A phenylalanine on one of the target's strands sits at the centre of this binding site, with small hydrophobic residues nearby and charged ones around the rim. The target is a head-tail adaptor protein from Selenomonadaceae, and the binder is a 65-residue minibinder.

Target sequence: MIIGKLNHRVTLLQYTVVSEDVGFGPQKDWAEVATVWAQVHAPKFQAVAAVGSGDAVIITQGITIRKREDVNKGWRVRLDGRLYNILHVDSSKPAQLTLTTKPVEVDT

Starting binder: SEEEEYEREARNAIGFARKHIEKVRNGNRSVVATLREIIYFLRRYYKRKPDPEVLEVIREYERLQ

A model of the two together, with the target as the first chain:
Amino acid sequence: MIIGKLNHRVTLLQYTVVSEDVGFGPQKDWAEVATVWAQVHAPKFQAVAAVGSGDAVIITQGITIRKREDVNKGWRVRLDGRLYNILHVDSSKPAQLTLTTKPVEVDT
Amino acid sequence: SEEEEYEREARNAIGFARKHIEKVRNGNRSVVATLREIIYFLRRYYKRKPDPEVLEVIREYERLQ
Repeated sequence: MIIGKLNHRVTLLQYTVVSEDVGFGPQKDWAEVATVWAQVHAPKFQAVAAVGSGDAVIITQGITIRKREDVNKGWRVRLDGRLYNILHVDSSKPAQLTLTTKPVEVDT
Repeated sequence: SEEEEYEREARNAIGFARKHIEKVRNGNRSVVATLREIIYFLRRYYKRKPDPEVLEVIREYERLQ
């Protein structure tokens, strides 16, 4: 475990039922589950072929936290007020989870 | 090493940022959201390790504002 490298605070979010509504299905929203220490790895930037006037760049962000059993693909991480979708959870190491994430595309 | 990887990705990010800045200067606004994410990383990198090339790119971005 690399405690000295866990030097960022991140919030884990789960998209889950926040209220019951029998008329139109359950109400869902992002719920804050925990705020934990994390290692924020160097992001990866990959150019992809683009159609039209823009070049597409894929940005992925690795984030490592202490091992926990509740975090899944489809959750989000909030880091410095920015949201990241969790695309993959690597639980192969005994003491840590490494999350592969991608920034949530927003206009702000 | 992780430090070497971080340095390599900072160099990659500088390259992508410069390309995107040039596109914005030429009127291509479709890359602005991606450019903001690249600059966010460069600002985070600079806080850990001051680097004149990184600062130059951040300043170029700020002049687009």

At the start, the binder's first helix lies along the target from Gln39 to Ala47, and its second reaches across to target Ile59 and Arg82. Both touch that phenylalanine, Phe45. All structures and outcomes here are computed predictions, untested by experiment. Every edit is made in the binder.

What happens with leucine in place of Glu5 and methionine in place of Glu9, where both glutamates form salt bridges with target Lys44? The modelled interface deteriorates. Leu5 finds no lasting partner, and Met9 rests only against target Ala42. Losing both charge pairs is a likely cause, though the edits cannot be judged separately.

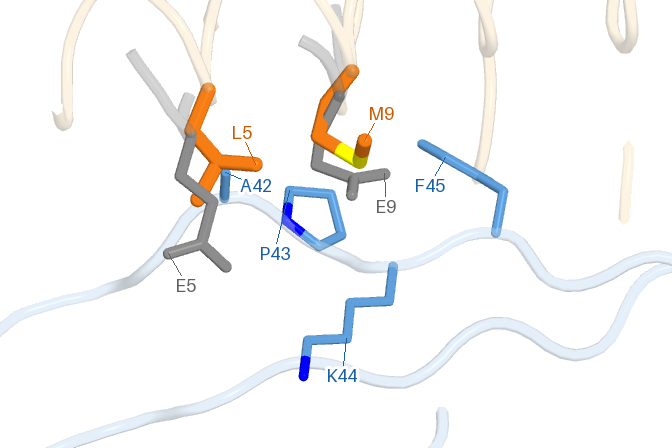
Leucine in place of Glu5 and methionine in place of Glu9, with old side chains gray, new ones orange and target Ala42 to Phe45 blue. Each close-up shows one of several predicted models, with close polar atoms joined by dashes; the discussion ignores those that don't recur across predictions.

Binder Lys23 grazes target Asp55, while Tyr40 hydrogen-bonds to target Asp80 and lies against it and Arg82. How does a variant fare with phenylalanine in place of Lys23 and glutamate in place of Tyr40? It is inferior by the score. Phe23 makes no stable contact, and Glu40 only brushes Arg82. Trading a ring for a negative charge near Asp80 may be the cost, but either edit could contribute.

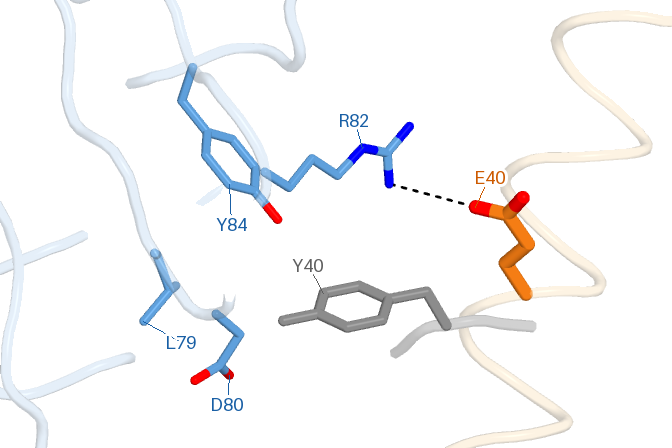
Glutamate in place of Tyr40, near target Asp80 and Arg82.

Does valine in place of Arg36, which skims target Arg82, Val106 and Thr108, make a difference? The score is about level, so the starting design remains the current lead. Val36 just reaches Arg82, suggesting a peripheral position.

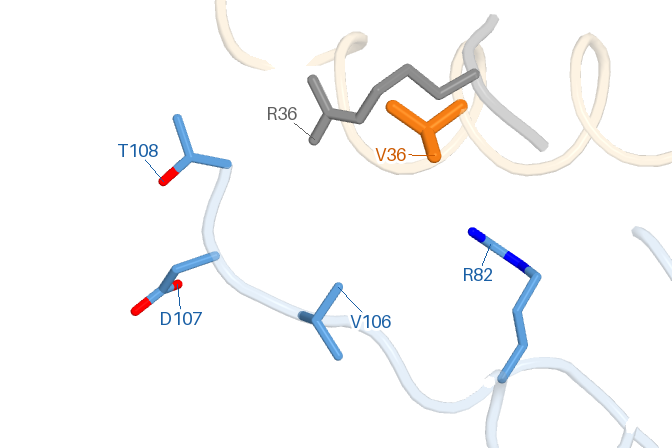
Valine in place of Arg36, near target Arg82, Val106 and Thr108.

What about tyrosine in place of Ile38, which leans on target Phe45? Predicted binding hardly changes, and the edit is dropped. Tyr38 keeps that contact, and the second helix gains a hold on target Asp55, but binder Ala13 and Phe16 come off Phe45. The gains and losses may cancel.

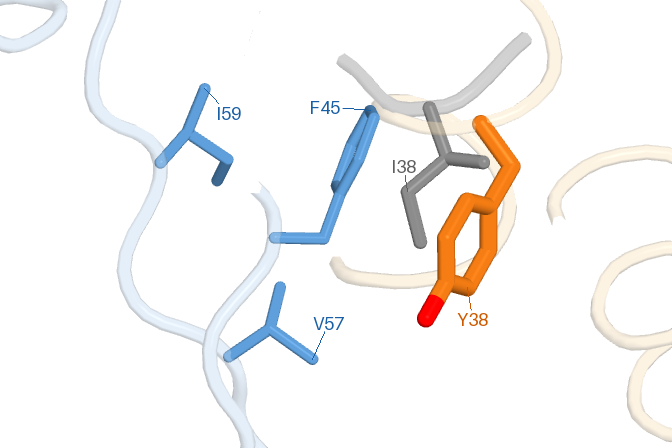
Tyrosine in place of Ile38, near target Phe45, Val57 and Ile59.

Binder Glu9 touches target Ala42 and pairs with Lys44, while binder Lys23 sits at the fringe of target Asp55. What follows from glutamine in place of Glu9 and asparagine in place of Lys23? The modelled interface improves, and this variant becomes the current lead. Gln9 lies along target Ala42, Pro43 and Lys44 and hydrogen-bonds to the backbone of Phe45, while Asn23 stays marginal. An amide can donate as well as accept hydrogen bonds, which may suit exposed strand backbone better than a carboxylate does, although neither edit is tested alone.

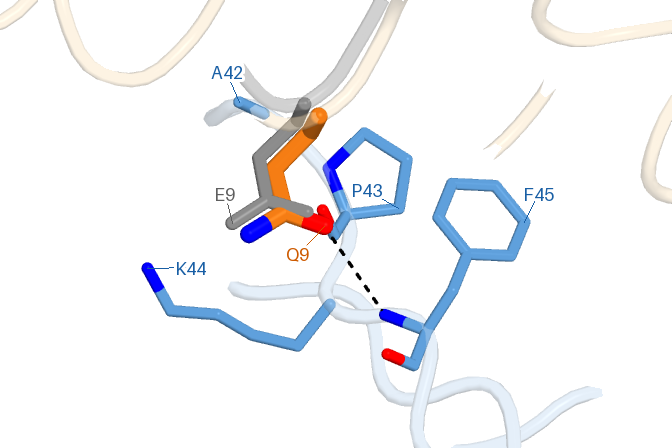
Glutamine in place of Glu9, near target Ala42 to Phe45.

How does the binder respond to isoleucine in place of Tyr6, whose ring rests on target Ala42? The edit is predicted to impair binding. Ile6 still meets Ala42, but binder Gln9 loses touch with target Lys44, and binder Arg44 loses its hydrogen bond to target Gln61. The shorter, branched side chain may seat the binder differently.

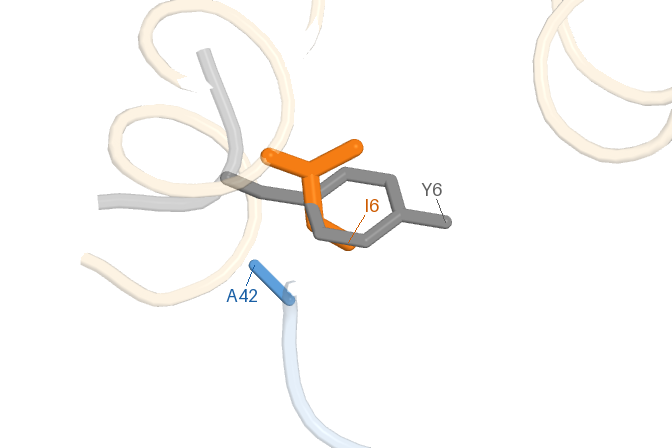
Isoleucine in place of Tyr6, near target Ala42.

Binder Phe41 sits against target Pro43 and Phase45. What does histidine in place of Phe41 do? This variant is superior by the score and takes over as the current lead. The new ring keeps both partners, while binder Arg44 moves its hydrogen bond from target Gln61 to His8. A more polar ring may suit this spot, but the contacts do not clearly explain the gain.

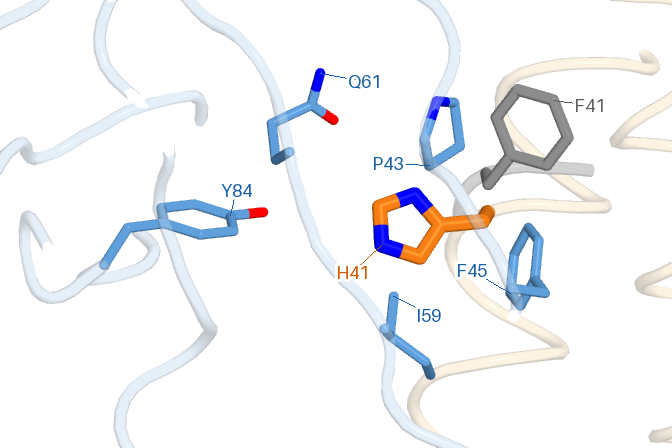
Histidine in place of Phe41, near target Pro43, Phe45 and Tyr84.

Binder Tyr6 now hydrogen-bonds to the backbone of target Val40 and touches the target's His41 and Ala42. What comes of arginine in place of Tyr6? The modelled interface is about as good as before, and tyrosine stays. Arg6 preserves the backbone bond and the Ala42 contact. A long side chain with a hydrogen-bond donor, which isoleucine lacks, may be what serves here.

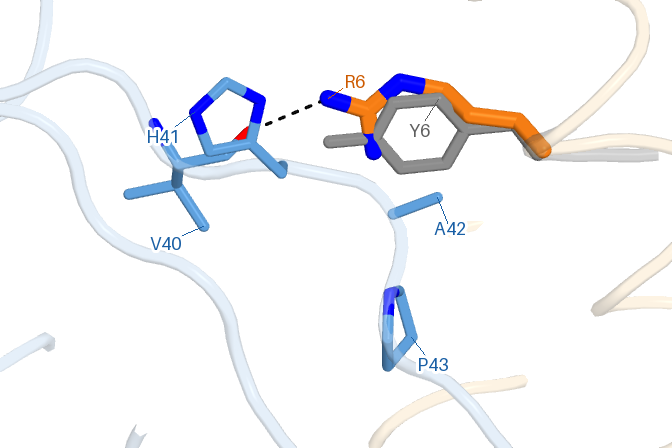
Arginine in place of Tyr6, near target Val40 to Pro43.

What of threonine in place of Ala13, which nestles against target Phe45, together with glycine in place of Asn23, which grazes target Asp55? The variant is far inferior by the score, and the binder can no longer be placed reliably. Branched threonine may crowd Phe45, and flexible glycine may loosen the helix, but their shares are unknown.

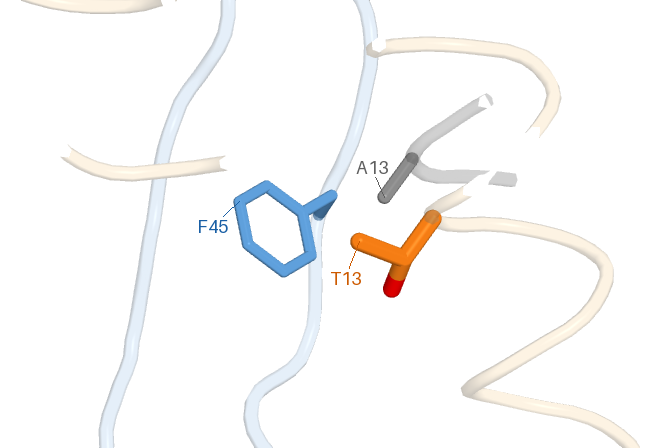
Threonine in place of Ala13, with target Phe45.

Binder Phe16 covers target Phe45, Ala47 and Val57. How does leucine in place of Phe16 compare? It comes out roughly even and is not kept. Leu16 gives up Ala47 but holds the other two, so this hydrophobic patch seems not to require an aromatic ring.

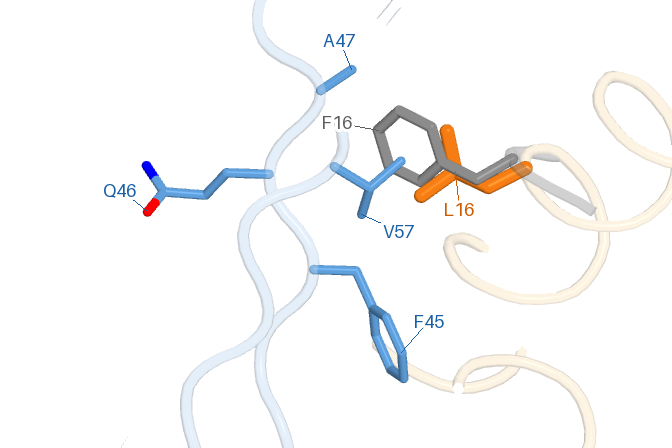
Leucine in place of Phe16, near target Phe45, Ala47 and Val57.

Binder Glu5 pairs with target Lys44, and binder Gln9 follows target Pro43 to Phe45, bonding to the backbone. What results from lysine in place of Glu5 and proline in place of Gln9? The modelled interface deteriorates sharply, leaving no trustworthy arrangement of the two proteins. Lys5 could repel Lys44, while proline tends to break helices and lacks glutamine's side-chain amide. Either or both may be responsible.

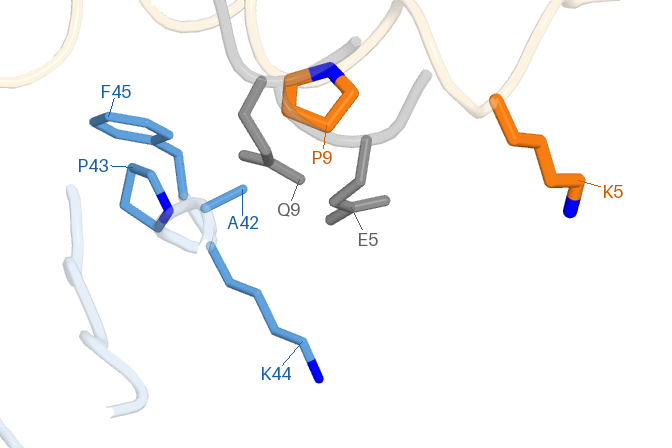
Lysine in place of Glu5 and proline in place of Gln9, with target Ala42 to Phase45.

Does anything change with glutamate in place of Asn23, which lightly touches target Asp55? Predicted binding stays about the same, and the current lead stands. Glu23 has no persistent contact, and can presumably turn toward solvent to avoid the like charge.

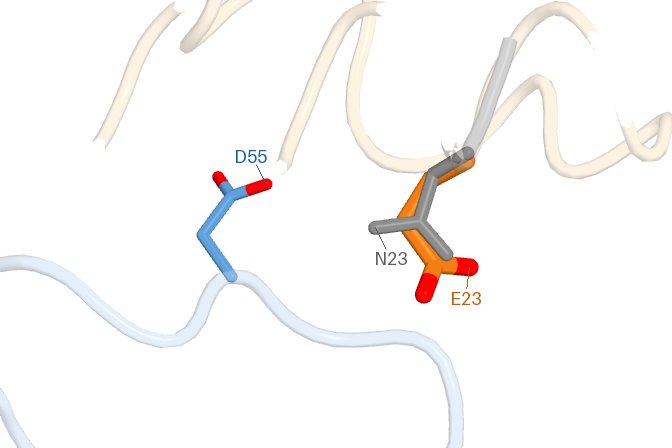
Glutamate in place of Asn23, with target Asp55.

And histidine in place of Asn23, starting from that same faint contact? The score is again little changed, so asparagine remains. His23 lies against target Asp55 and hydrogen-bonds to it, but a bond at the rim may be worth little more than the bonds to water it replaces.

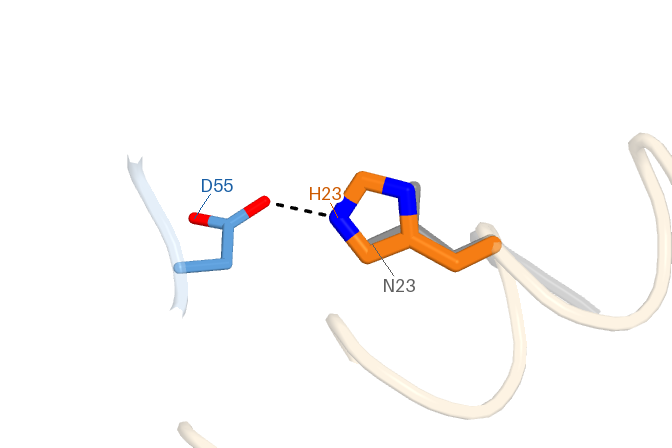
Histidine in place of Asn23, with target Asp55.

What is the effect of tryptophan in place of Ala13, whose methyl group meets target Phe45? It is predicted to impair binding severely. Trp13 reaches target Pro43 and Phase45's surroundings, including the residue itself, but binder Gln9 loses its backbone hydrogen bond and its contacts with target Pro43 and Lys44. The bulky ring appears to push the glutamine off the strand.

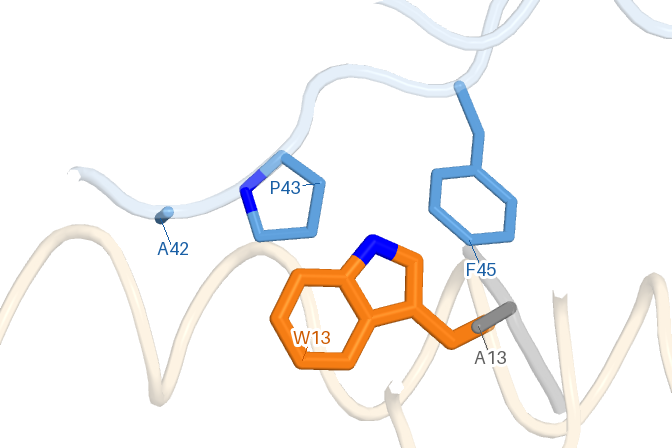
Tryptophan in place of Ala13, near target Ala42, Pro43 and Phe45.

How about tryptophan in place of Phe16, over target Phe45, Ala47 and Val57? The variant ties with the current lead, more or less, and is set aside. Trp16 adds target Asp55 and Ala56 to those partners, while binder His41 slips off Phe45. There seems to be room here, but little reward for filling it.

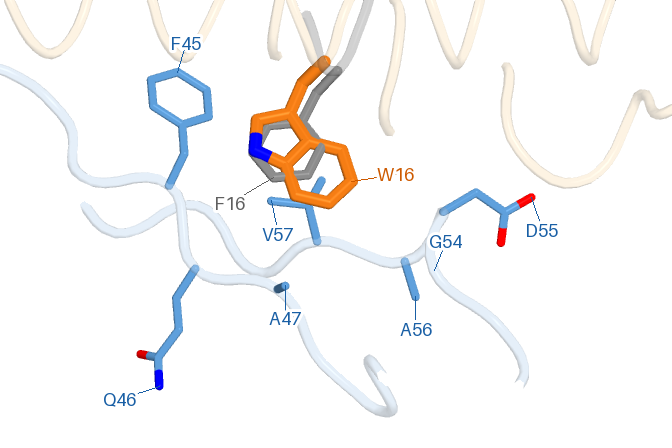
Tryptophan in place of Phe16, near target Phe45, Ala47 and Asp55 to Val57.

Binder Gln9 runs along target Pro43 to Phe45 and bonds to the latter's backbone. What does arginine in place of Gln9 bring? The modelled interface deteriorates greatly, and no dependable binding geometry emerges. Arginine probably cannot reproduce the compact amide's fit, and it puts a positive charge beside target Lys44.

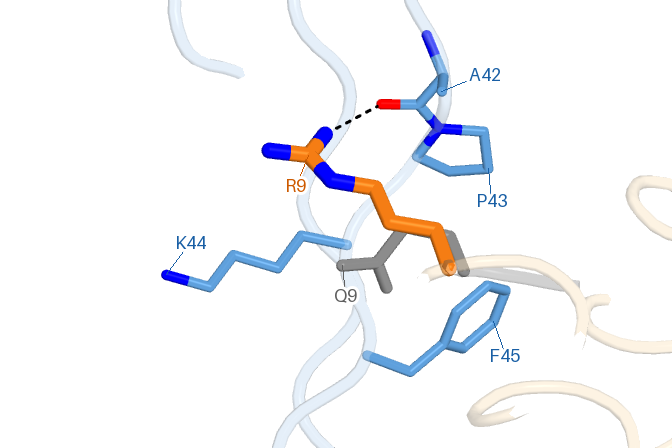
Arginine in place of Gln9, with target Ala42 to Phe45.

Does lysine in place of Asn12, which only brushes target Phe45, alter predicted binding? Not appreciably, and the edit is left behind. Lys12 lies on Phe45 and hydrogen-bonds to its backbone, while binder Glu2 loses its bond to target Gln39, perhaps offsetting the gain.

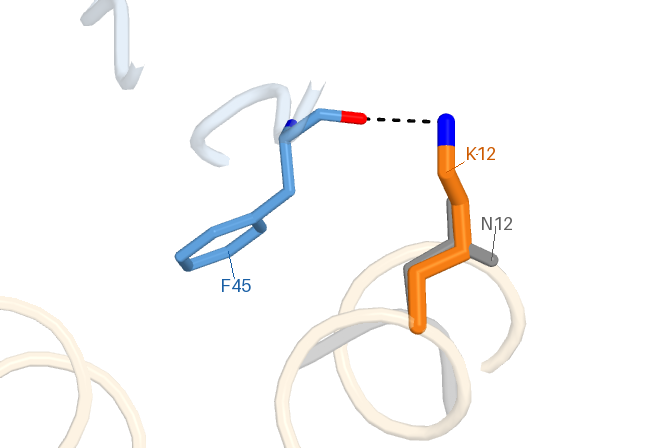
Lysine in place of Asn12, near target Phe45.

The binder's His41 rests against target Pro43 and Phe45. What happens with tyrosine in place of His41? The edit is predicted to improve binding and joins the current lead. Tyr41 keeps both contacts, adds target Ile59 and hydrogen-bonds to target Tyr84. A ring with a polar tip seems to satisfy both the hydrophobic patch and its edge, outweighing the loss of binder Glu5's salt bridge and some packing by binder Glu37.

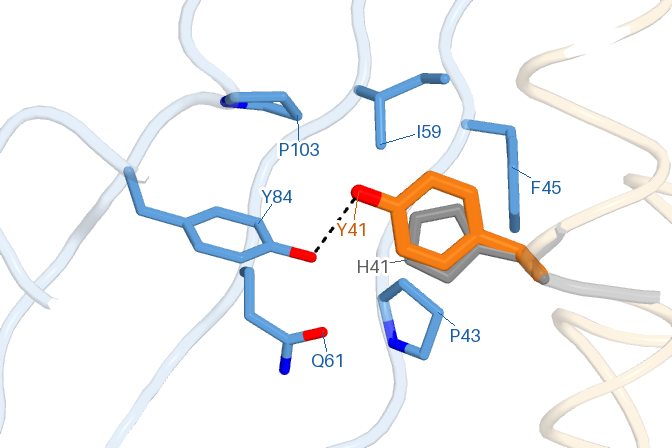
Tyrosine in place of His41, near target Pro43, Phe45, Ile59 and Tyr84.

This variant is the best overall, far superior to the start by the score and with a confidently predicted interface. It carries glutamine in place of Glu9, asparagine in place of Lys23 and tyrosine in place of Phe41.

Final binder: SEEEEYERQARNAIGFARKHIENVRNGNRSVVATLREIIYYLRRYYKRKPDPEVLEVIREYERLQ

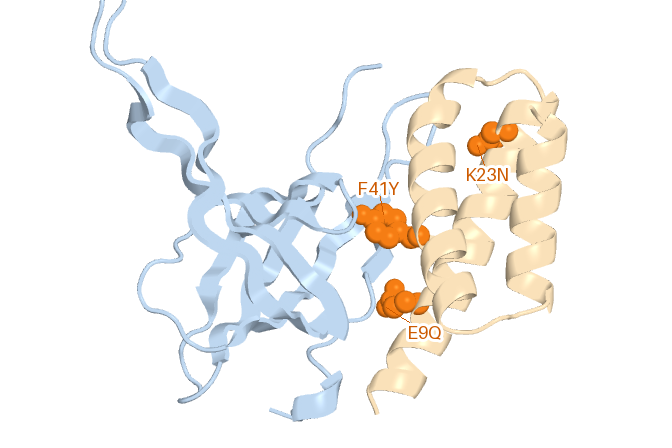
The final complex, with the target pale blue, the binder pale orange and side chains that differ from the start as orange spheres.

The predictions favor a binder that surrounds target Phe45 and hydrogen-bonds to the nearby backbone. On the first helix, that means a long hydrogen-bond donor at position 6, glutamine at 9, a small alanine at 13 and a hydrophobic side chain at 16, where leucine, phenylalanine and tryptophan do about equally well. On the second, they favor a polar aromatic ring at 41, tyrosine above histidine, and probably tyrosine at 40 against target Arg82.

They disfavor bulk at binder position 13, arginine at 9 and isoleucine at 6. Proline or glycine in the first helix and glutamate at 40 also look risky, though each appears only alongside another edit. The single edits at 12, 23, 36 and 38 bring little predicted benefit, even when they add contacts.